# Reading a minibinder's interface, replacement by replacement

The target, a bacterial SRPBCC domain-containing protein (possibly just one domain of it): MEMTTDTHQVLSEVGRFRIDYEVFINAPVERTFRALVEEPHLYWTHTWSENPHSIILEPRIGGRFFEQFDESGNGVLYGTVEMILPPYRLRYSGNVGMLKAVHFIFDLELEEKDGGTLLREVTLAAGDVSQKMIANMLAGSAEVYEGKLKALLEGGQA

The starting design, a 65-residue minibinder: EIMPTNIWALMDGPDDLRFAIRWLVREIQELDPDFELDVDIEEIEDEDELEEIIRELRERLRELR

Structure prediction before any mutation:
Amino acid sequence: MEMTTDTHQVLSEVGRFRIDYEVFINAPVERTFRALVEEPHLYWTHTWSENPHSIILEPRIGGRFFEQFDESGNGVLYGTVEMILPPYRLRYSGNVGMLKAVHFIFDLELEEKDGGTLLREVTLAAGDVSQKMIANMLAGSAEVYEGKLKALLEGGQA
Amino acid sequence: EIMPTNIWALMDGPDDLRFAIRWLVREIQELDPDFELDVDIEEIEDEDELEEIIRELRERLRELR
Repeated sequence: MEMTTDTHQVLSEVGRFRIDYEVFINAPVERTFRALVEEPHLYWTHTWSENPHSIILEPRIGGRFFEQFDESGNGVLYGTVEMILPPYRLRYSGNVGMLKAVHFIFDLELEEKDGGTLLREVTLAAGDVSQKMIANMLAGSAEVYEGKLKALLEGGQA
Repeated sequence: EIMPTNIWALMDGPDDLRFAIRWLVREIQELDPDFELDVDIEEIEDEDELEEIIRELRERLRELR
């Protein structure tokens, strides 16, 4: 069979998914948002290297969310900030450093609730997706936000 | 206490896992230059087998640090 540009772009199926995640954090919304954007090195665990030199989110439109491996400045880009409205909204998108043809949008919304913060994350994905990826992404959100961010904010001030 | 999960744990497919293995081997070799991986991972397609190799390499890296 001969393939031509007009007849053969074999389209493997593109998948899509949505994950809704939320966690209540017993800390004020402003402190929670500041930790979220200024302190990723204290709660972000999904790193490429075992001991990254830095984990940084640049809190501005077009800012990067990334890891540096060492002082050279080599690293991996997790995503790019597409919307930021302190202290309530952060949206960023990218592929989290995965080696797959997949695109994610992570849309975080913080709401004041009962003296604390209700953090909601919507994850939208399109591309080379799988059921394993869905399970891993949900577990990852729980590890990062419920396991680390919540513990950071609630454990630091008693 | 929550144990950290690296980006590779969020990946799937043998090519991603083999890349992670090659990365870990390089990290180990910076601390132990004589280290060599004793299997040919380029022929391994079973993700469970590749993930076990990753766990072993991470354990070795922790022991060297």

The site includes the target's loops at Thr45 to Asn51, Phe69, Asp70, Val96 to Lys100 and Ser130, with the helical residues Lys132, Met133, Asn136, Met137 and Glu143. The binder meets it with an N-terminal loop and two helices. Nothing here is measured: all structures and effects on binding are model predictions.

Every replacement is in the binder, and each design is compared with the working design, the best so far.

## Design 1

Problem: What does R65F do at the binder's C-terminus?

Solution: Predicted affinity is higher. Arg65 only grazes the target's Glu50 and Asn51, whereas Phe65 rests against both, probably because a flat ring offers a firmer surface than a flexible chain. The binder's Trp23 and Glu27 also gain hydrogen bonds to the target backbone. This becomes the working design.

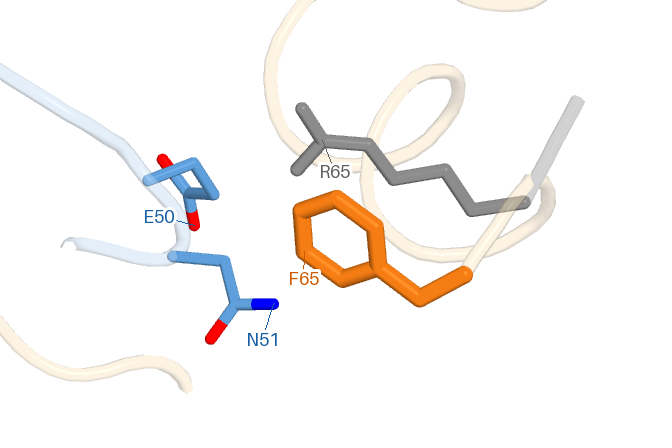
R65F beside target Glu50 and Asn51, with the old side chain gray, the new one orange and target residues blue. Each close-up shows one of several predicted models, with close polar atoms joined by dashes; a bond that most other predictions lack is treated as absent in the text.

## Design 2

Problem: How do I7Y, M11I, W23Y and E47D fare together?

Solution: The design scores far below the working design, and its placement is uncertain. Ile7 normally lies against target His46, Thr47 and Trp48, where tyrosine may be too bulky. But the binder's Met11, Trp23 and Glu47 also make contacts, so the cause stays open.

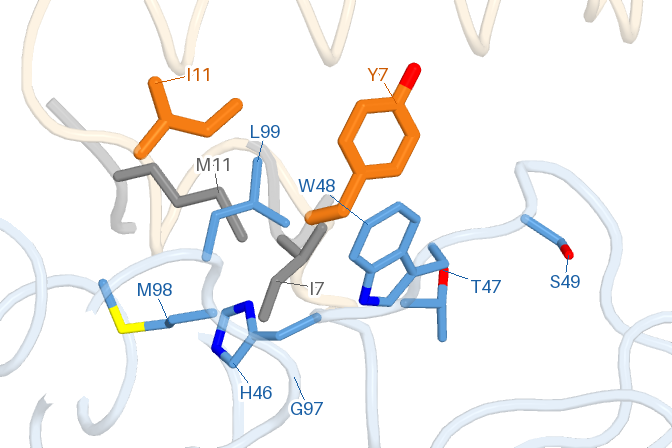
I7Y and M11I laid onto the earlier pose, near target Thr47, Trp48, Met98 and Leu99.

## Design 3

Problem: What follows from F19R, R62W and F65K?

Solution: A far weaker binder is expected, with no reliable pose. F19R puts a charge where a ring meets the target's hydrophobic Trp48 and Leu99. R62W removes a salt bridge to target Glu50, and F65K removes the terminal ring. Each could contribute.

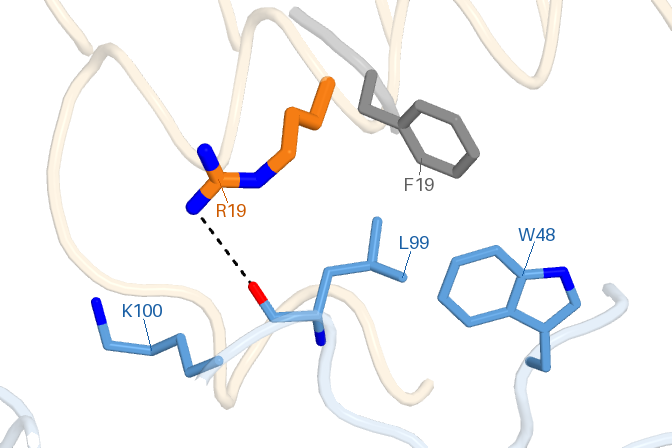
F19R with target Trp48, Leu99 and Lys100.

## Design 4

Problem: How does N6G, in the binder's loop, compare?

Solution: The modelled interaction gets weaker. Asn6 only skims target residues 45 to 50, while Gly6 forms a backbone hydrogen bond with Thr45. However, the binder's Ala9 and Leu10 lose contact with target Asn136, and Thr5 loses its backbone bond to target Glu143. Despite new bonds from Thr5 and Met11, the rearrangement appears costly.

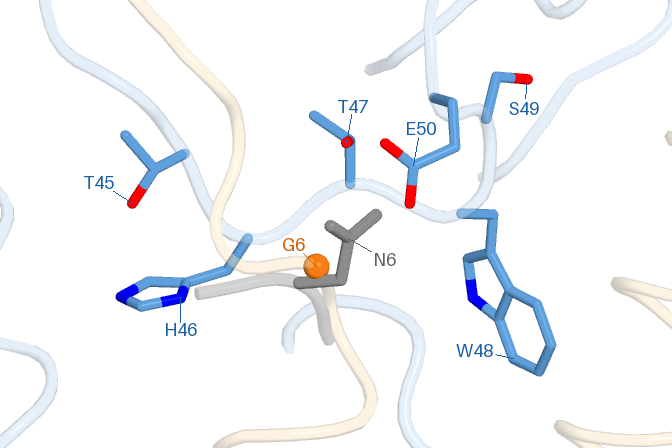
N6G along the target loop from Thr45 to Glu50.

## Design 5

Problem: What if N6G comes with L10F and E30K?

Solution: The combination is superior by the score. Gly6 again bonds to target Thr45. Phe10 keeps leucine's contacts with target His46, Asn136 and Met137 and adds Met98, a good partner for a ring. Lys30 just reaches target Asp70, replacing a like charge with an opposite one. Since N6G alone scores lower, one or both companions presumably make the difference. All three carry forward.

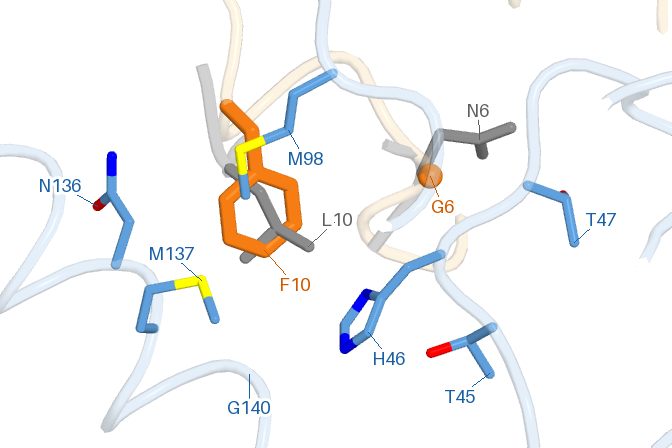
L10F and N6G near target Thr45, His46, Met98, Asn136 and Met137.

## Design 6

Problem: What is the effect of I7Y, F10L and I53L?

Solution: Predicted affinity is far lower, and the model cannot place the binder confidently. Ile53 has no lasting target contact, so suspicion falls on the loop, where Phe10 shrinks and tyrosine must fit Ile7's place among target Thr47, Trp48 and Gly97. I7Y also appears in design 2, but never alone.

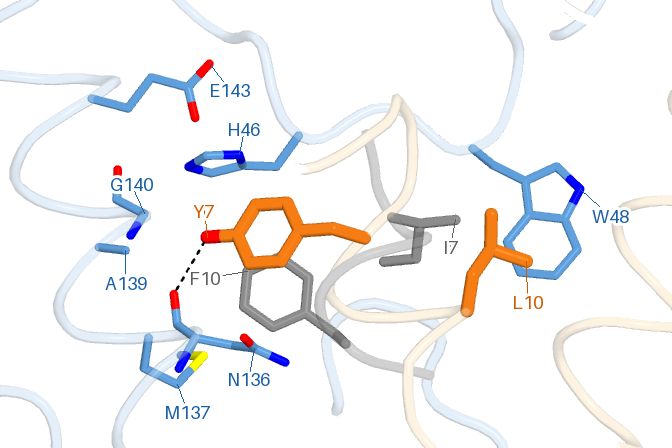
I7Y and F10L with target His46, Trp48, Asn136 and Met137.

## Design 7

Problem: Where do I7V, E51Q and F65I leave the binder?

Solution: It scores below the working design. Val7 keeps the backbone bond to target Thr47 but, one carbon shorter, misses Gly97. Neutral Gln51 gives up the salt bridge to target Lys132, and Ile65 touches target Glu50 without Asn51. These losses seem to outweigh gains at the binder's Phe10 and Asp12.

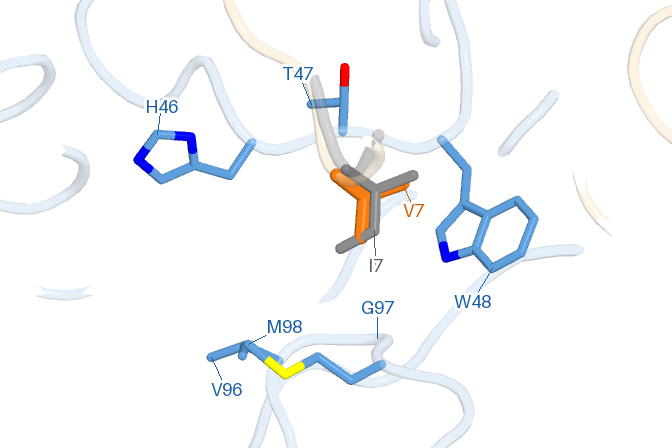
I7V with target Thr47, Trp48 and Gly97.

## Design 8

Problem: How does the set T5V, D16Y, R62Y and F65Y perform?

Solution: The modelled interaction gets much weaker. Val5 lacks the hydroxyl that bonds to target Glu143. Tyr16 and Tyr62 still touch target Lys100 and Glu50, respectively, but cannot form the former salt bridges. Tyr65 keeps phenylalanine's contacts. Packing apparently fails to make up for the lost polar pairings.

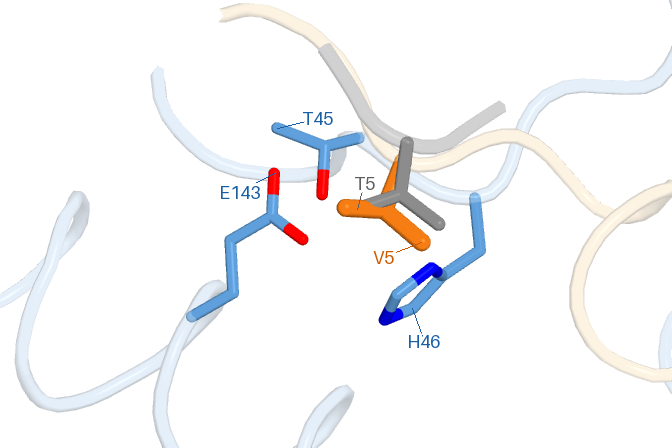
T5V with target Thr45, His46 and Glu143.

## Design 9

Problem: What happens with D16E, A20G, W23F and I28V in the first helix?

Solution: This is expected to be a stronger binder. The longer Glu16 keeps the salt bridge to target Lys100 and now packs against that residue too. Phe23 retains target Trp48 and Phe69 and adds Ser49. Gly20 brushes target Trp48, while Val28 makes no regular contact. Closer fit at positions 16 and 23 may explain the gain, although Thr5 loses its bonds to target Glu143. All four replacements enter the working design.

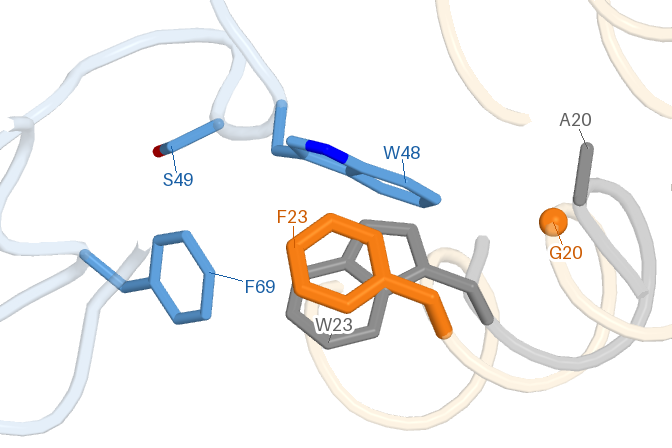
W23F and A20G with target Trp48, Ser49 and Phe69.

## Design 10

Problem: What comes of A9K, E16K and F65H?

Solution: The result is far inferior by the score, with no trustworthy pose. Lys16 would face target Lys100, turning attraction into repulsion. A9K also adds bulk where the binder's backbone bonds to target Asn136, and F65H makes the terminal ring more polar. Charge reversal is a plausible cause, though not isolated.

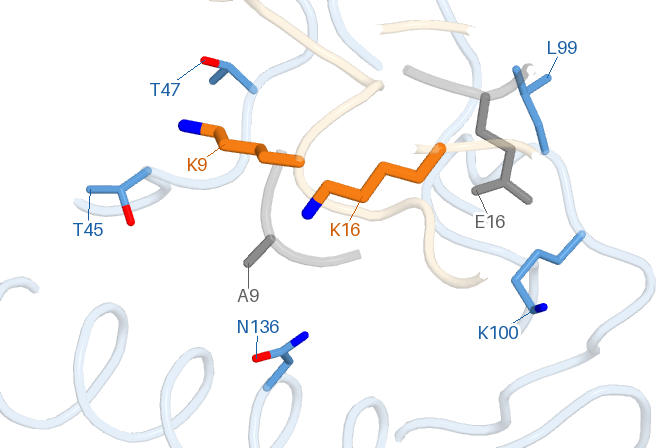
A9K and E16K with target Leu99, Lys100 and Asn136.

## Design 11

Problem: How do E16D, E56R and F65R compare?

Solution: Predicted affinity is lower. The shorter Asp16 touches target Leu99 but here loses Lys100, and Arg65 merely skims target Ser49 to Asn51. Position 56 has no regular contact either way. Undoing two earlier replacements probably accounts for the decline.

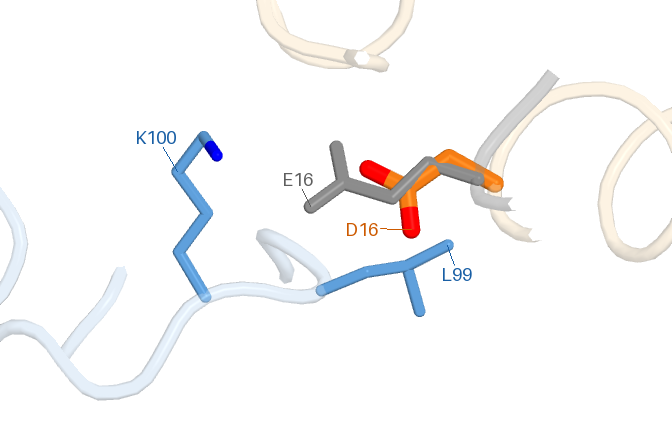
E16D with target Leu99 and Lys100.

## Design 12

Problem: What do F10L, E16A and F23K do?

Solution: The design scores far below the working design and adopts a different pose. Leu10 and Ala16 have no stable target contact. Lys23 hydrogen-bonds to target Thr47, whereas Phe23 sits against Trp48, Ser49 and Phe69. Removing two rings and an acid probably leaves too little to hold the original arrangement.

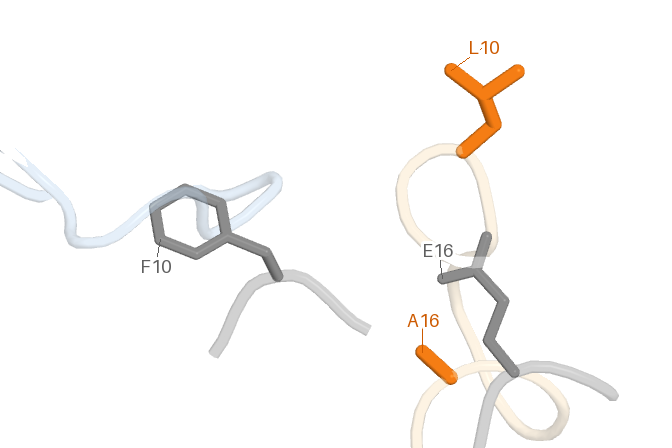
F10L and E16A, with the old binder laid onto the new pose and no target residue close enough to draw.

## Design 13

Problem: What is the outcome of W8Y, M11F and D12E?

Solution: The modelled interaction gets stronger. Tyr8 stays against target Trp48 and adds a hydrogen bond to its backbone. Phe11 spans target Trp48 and Leu99, where methionine meets only Trp48. Glu12 keeps a salt bridge to target Lys100, trades the one to Lys132 for packing, and bonds to Ser130. The binder's Thr5 also regains its bonds to target Glu143. Any of these may help, and this becomes the working design.

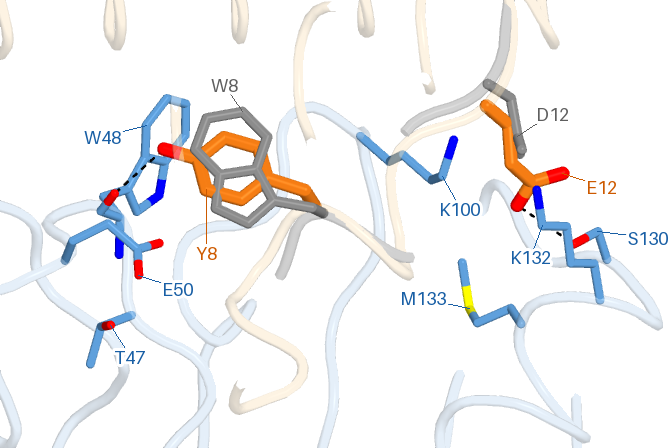
D12E and W8Y with target Trp48, Lys100, Ser130 and Lys132.

## Design 14

Problem: How does the binder respond to F19V, K30R, E51D and F65Q?

Solution: Predicted affinity is about the same. Val19 keeps target Leu99 but loses Trp48, Asp51 loses target Lys132, and Gln65 keeps only target Asn51. Arg30 preserves Lys30's salt bridge to target Asp70 and adds packing. That may compensate, or the lost contacts may matter little in this setting. The working design stays.

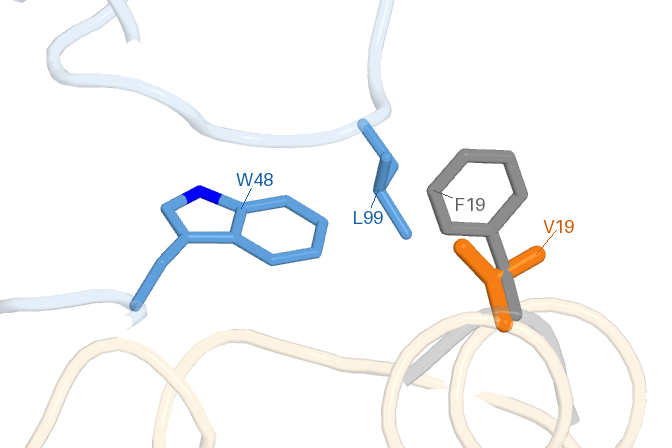
F19V with target Trp48 and Leu99.

## Design 15

Problem: What results from T5F, F11H and L24Y?

Solution: A much weaker binder is expected. Phe5 lies against target His46, Gly140 and Glu143, without threonine's hydrogen bonds to Glu143. His11 keeps target Trp48 and Leu99 but is more polar than phenylalanine. Tyr24 gains a bond to the Trp48 backbone as Tyr8 loses its own. The binder's Pro4 and Gly6 both let go of target Thr45, suggesting a less secure loop.

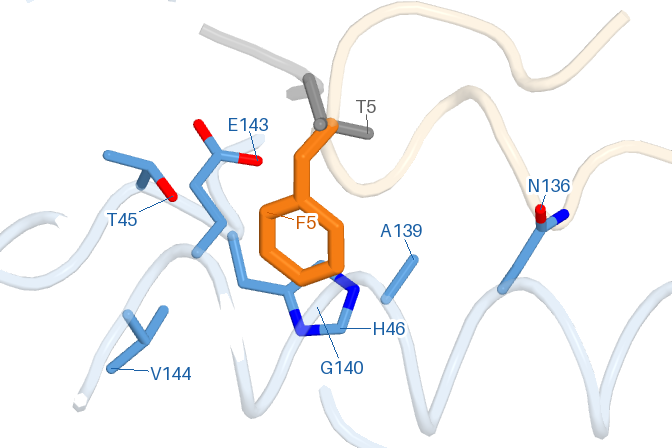
T5F with target Thr45, His46, Gly140 and Glu143.

## Design 16

Problem: How do G6A, E16R, E51D and F65Y fare?

Solution: They score far below the working design, leaving the pose uncertain. Arg16, like Lys16 before it, would set a positive charge beside target Lys100. Ala6 might also restrict the backbone that bonds to target Thr45. E51D, tolerated in design 14, and the conservative F65Y seem less likely causes.

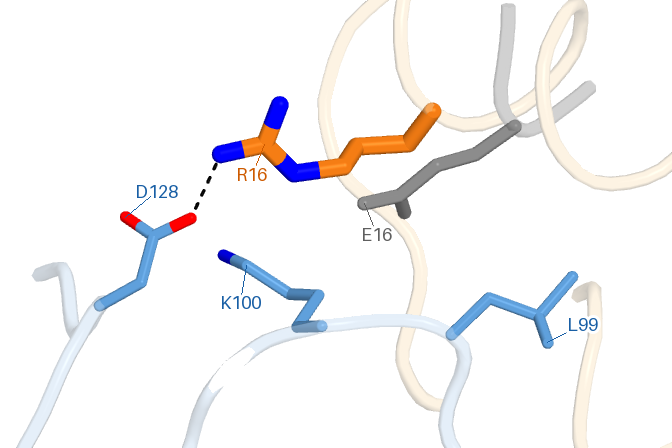
E16R with target Leu99, Lys100 and Asp128.

## Design 17

Problem: What is the effect of E12Q, E16Y, R58H and F65T?

Solution: Predicted affinity is far lower, and no dependable pose emerges. Both acids that pair with target Lys100 are gone, as are the arginine at 58 that pairs with target Glu50 and the terminal ring. Lost charge pairing is a reasonable inference, but the shares cannot be separated.

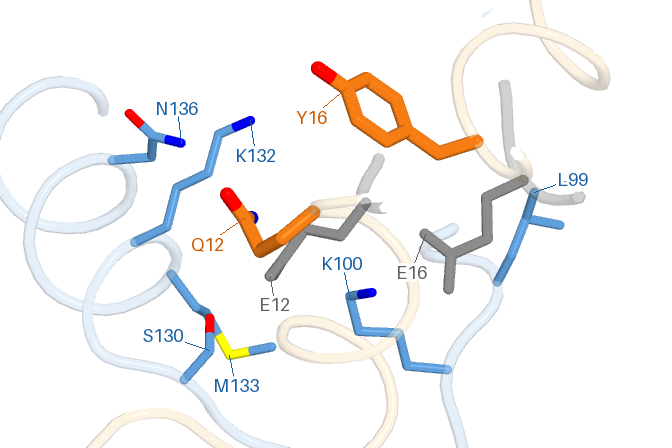
E16Y and E12Q laid onto the earlier pose, near target Leu99, Lys100, Ser130 and Lys132.

## Design 18

Problem: What does E12N do alone?

Solution: The modelled interaction gets much weaker. Glu12 engages target Lys100, Ser130 and Lys132, while Asn12 hardly reaches Lys100. Asparagine is both shorter and neutral. Because the similarly sized aspartate can form salt bridges here, the missing charge is probably a major cause.

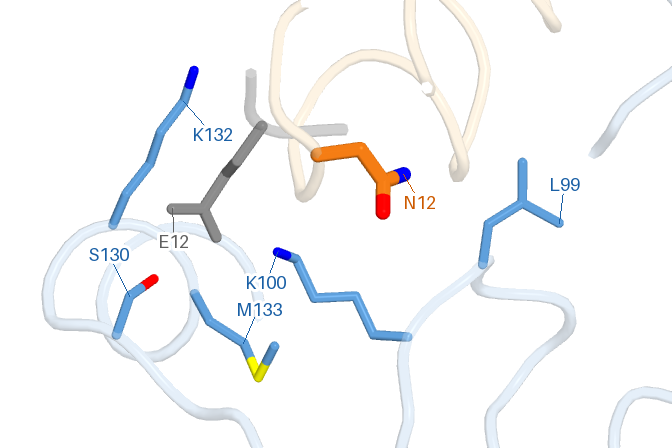
E12N with target Lys100, Ser130 and Lys132.

## What this target wants

Design 13 is the best overall. It scores far above the start, with a confidently predicted interface, and carries N6G, W8Y, L10F, M11F, D12E, D16E, A20G, W23F, I28V, E30K and R65F.

Its sequence: EIMPTGIYAFFEGPDELRFGIRFLVREVQKLDPDFELDVDIEEIEDEDELEEIIRELRERLRELF

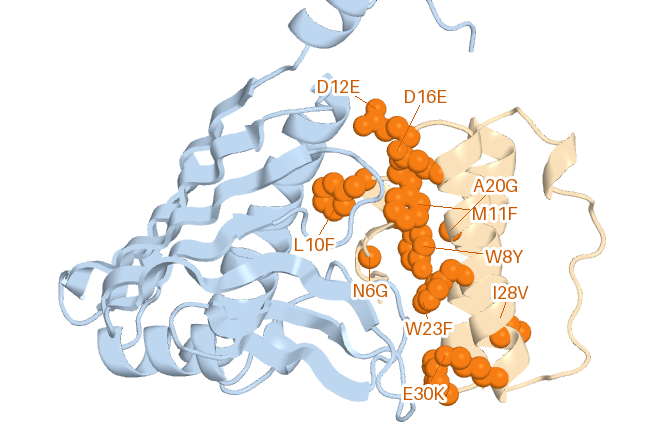
The final complex, with the target pale blue, the binder pale orange and side chains that differ from the start as orange spheres.

The predictions favor acids at binder positions 12 and 16, preferably glutamates, facing target Lys100. They also favor a hydrophobic surface: Ile7, Tyr8, Phe11 and Phe23 around target Trp48, and Phe10 against target His46, Met98 and Met137. The binder's loop is held by Thr5 bonding to target Glu143, and by backbone bonds from Gly6, Ile7 and Ala9 to target Thr45, Thr47 and Asn136. Glycine at 6 scores well only alongside other replacements.

At the edges, the favored design pairs Lys30 with target Asp70 and Arg58 with target Glu50. Phe65 improves on arginine, although positions 19, 51 and 65 tolerate some change together.

The predictions argue against a positive charge at 16, tyrosine at 7, losing the hydroxyl at 5, and charged residues at 19 or 23, all inferred from combined replacements. The most direct warning is against trading the acid at 12 for asparagine.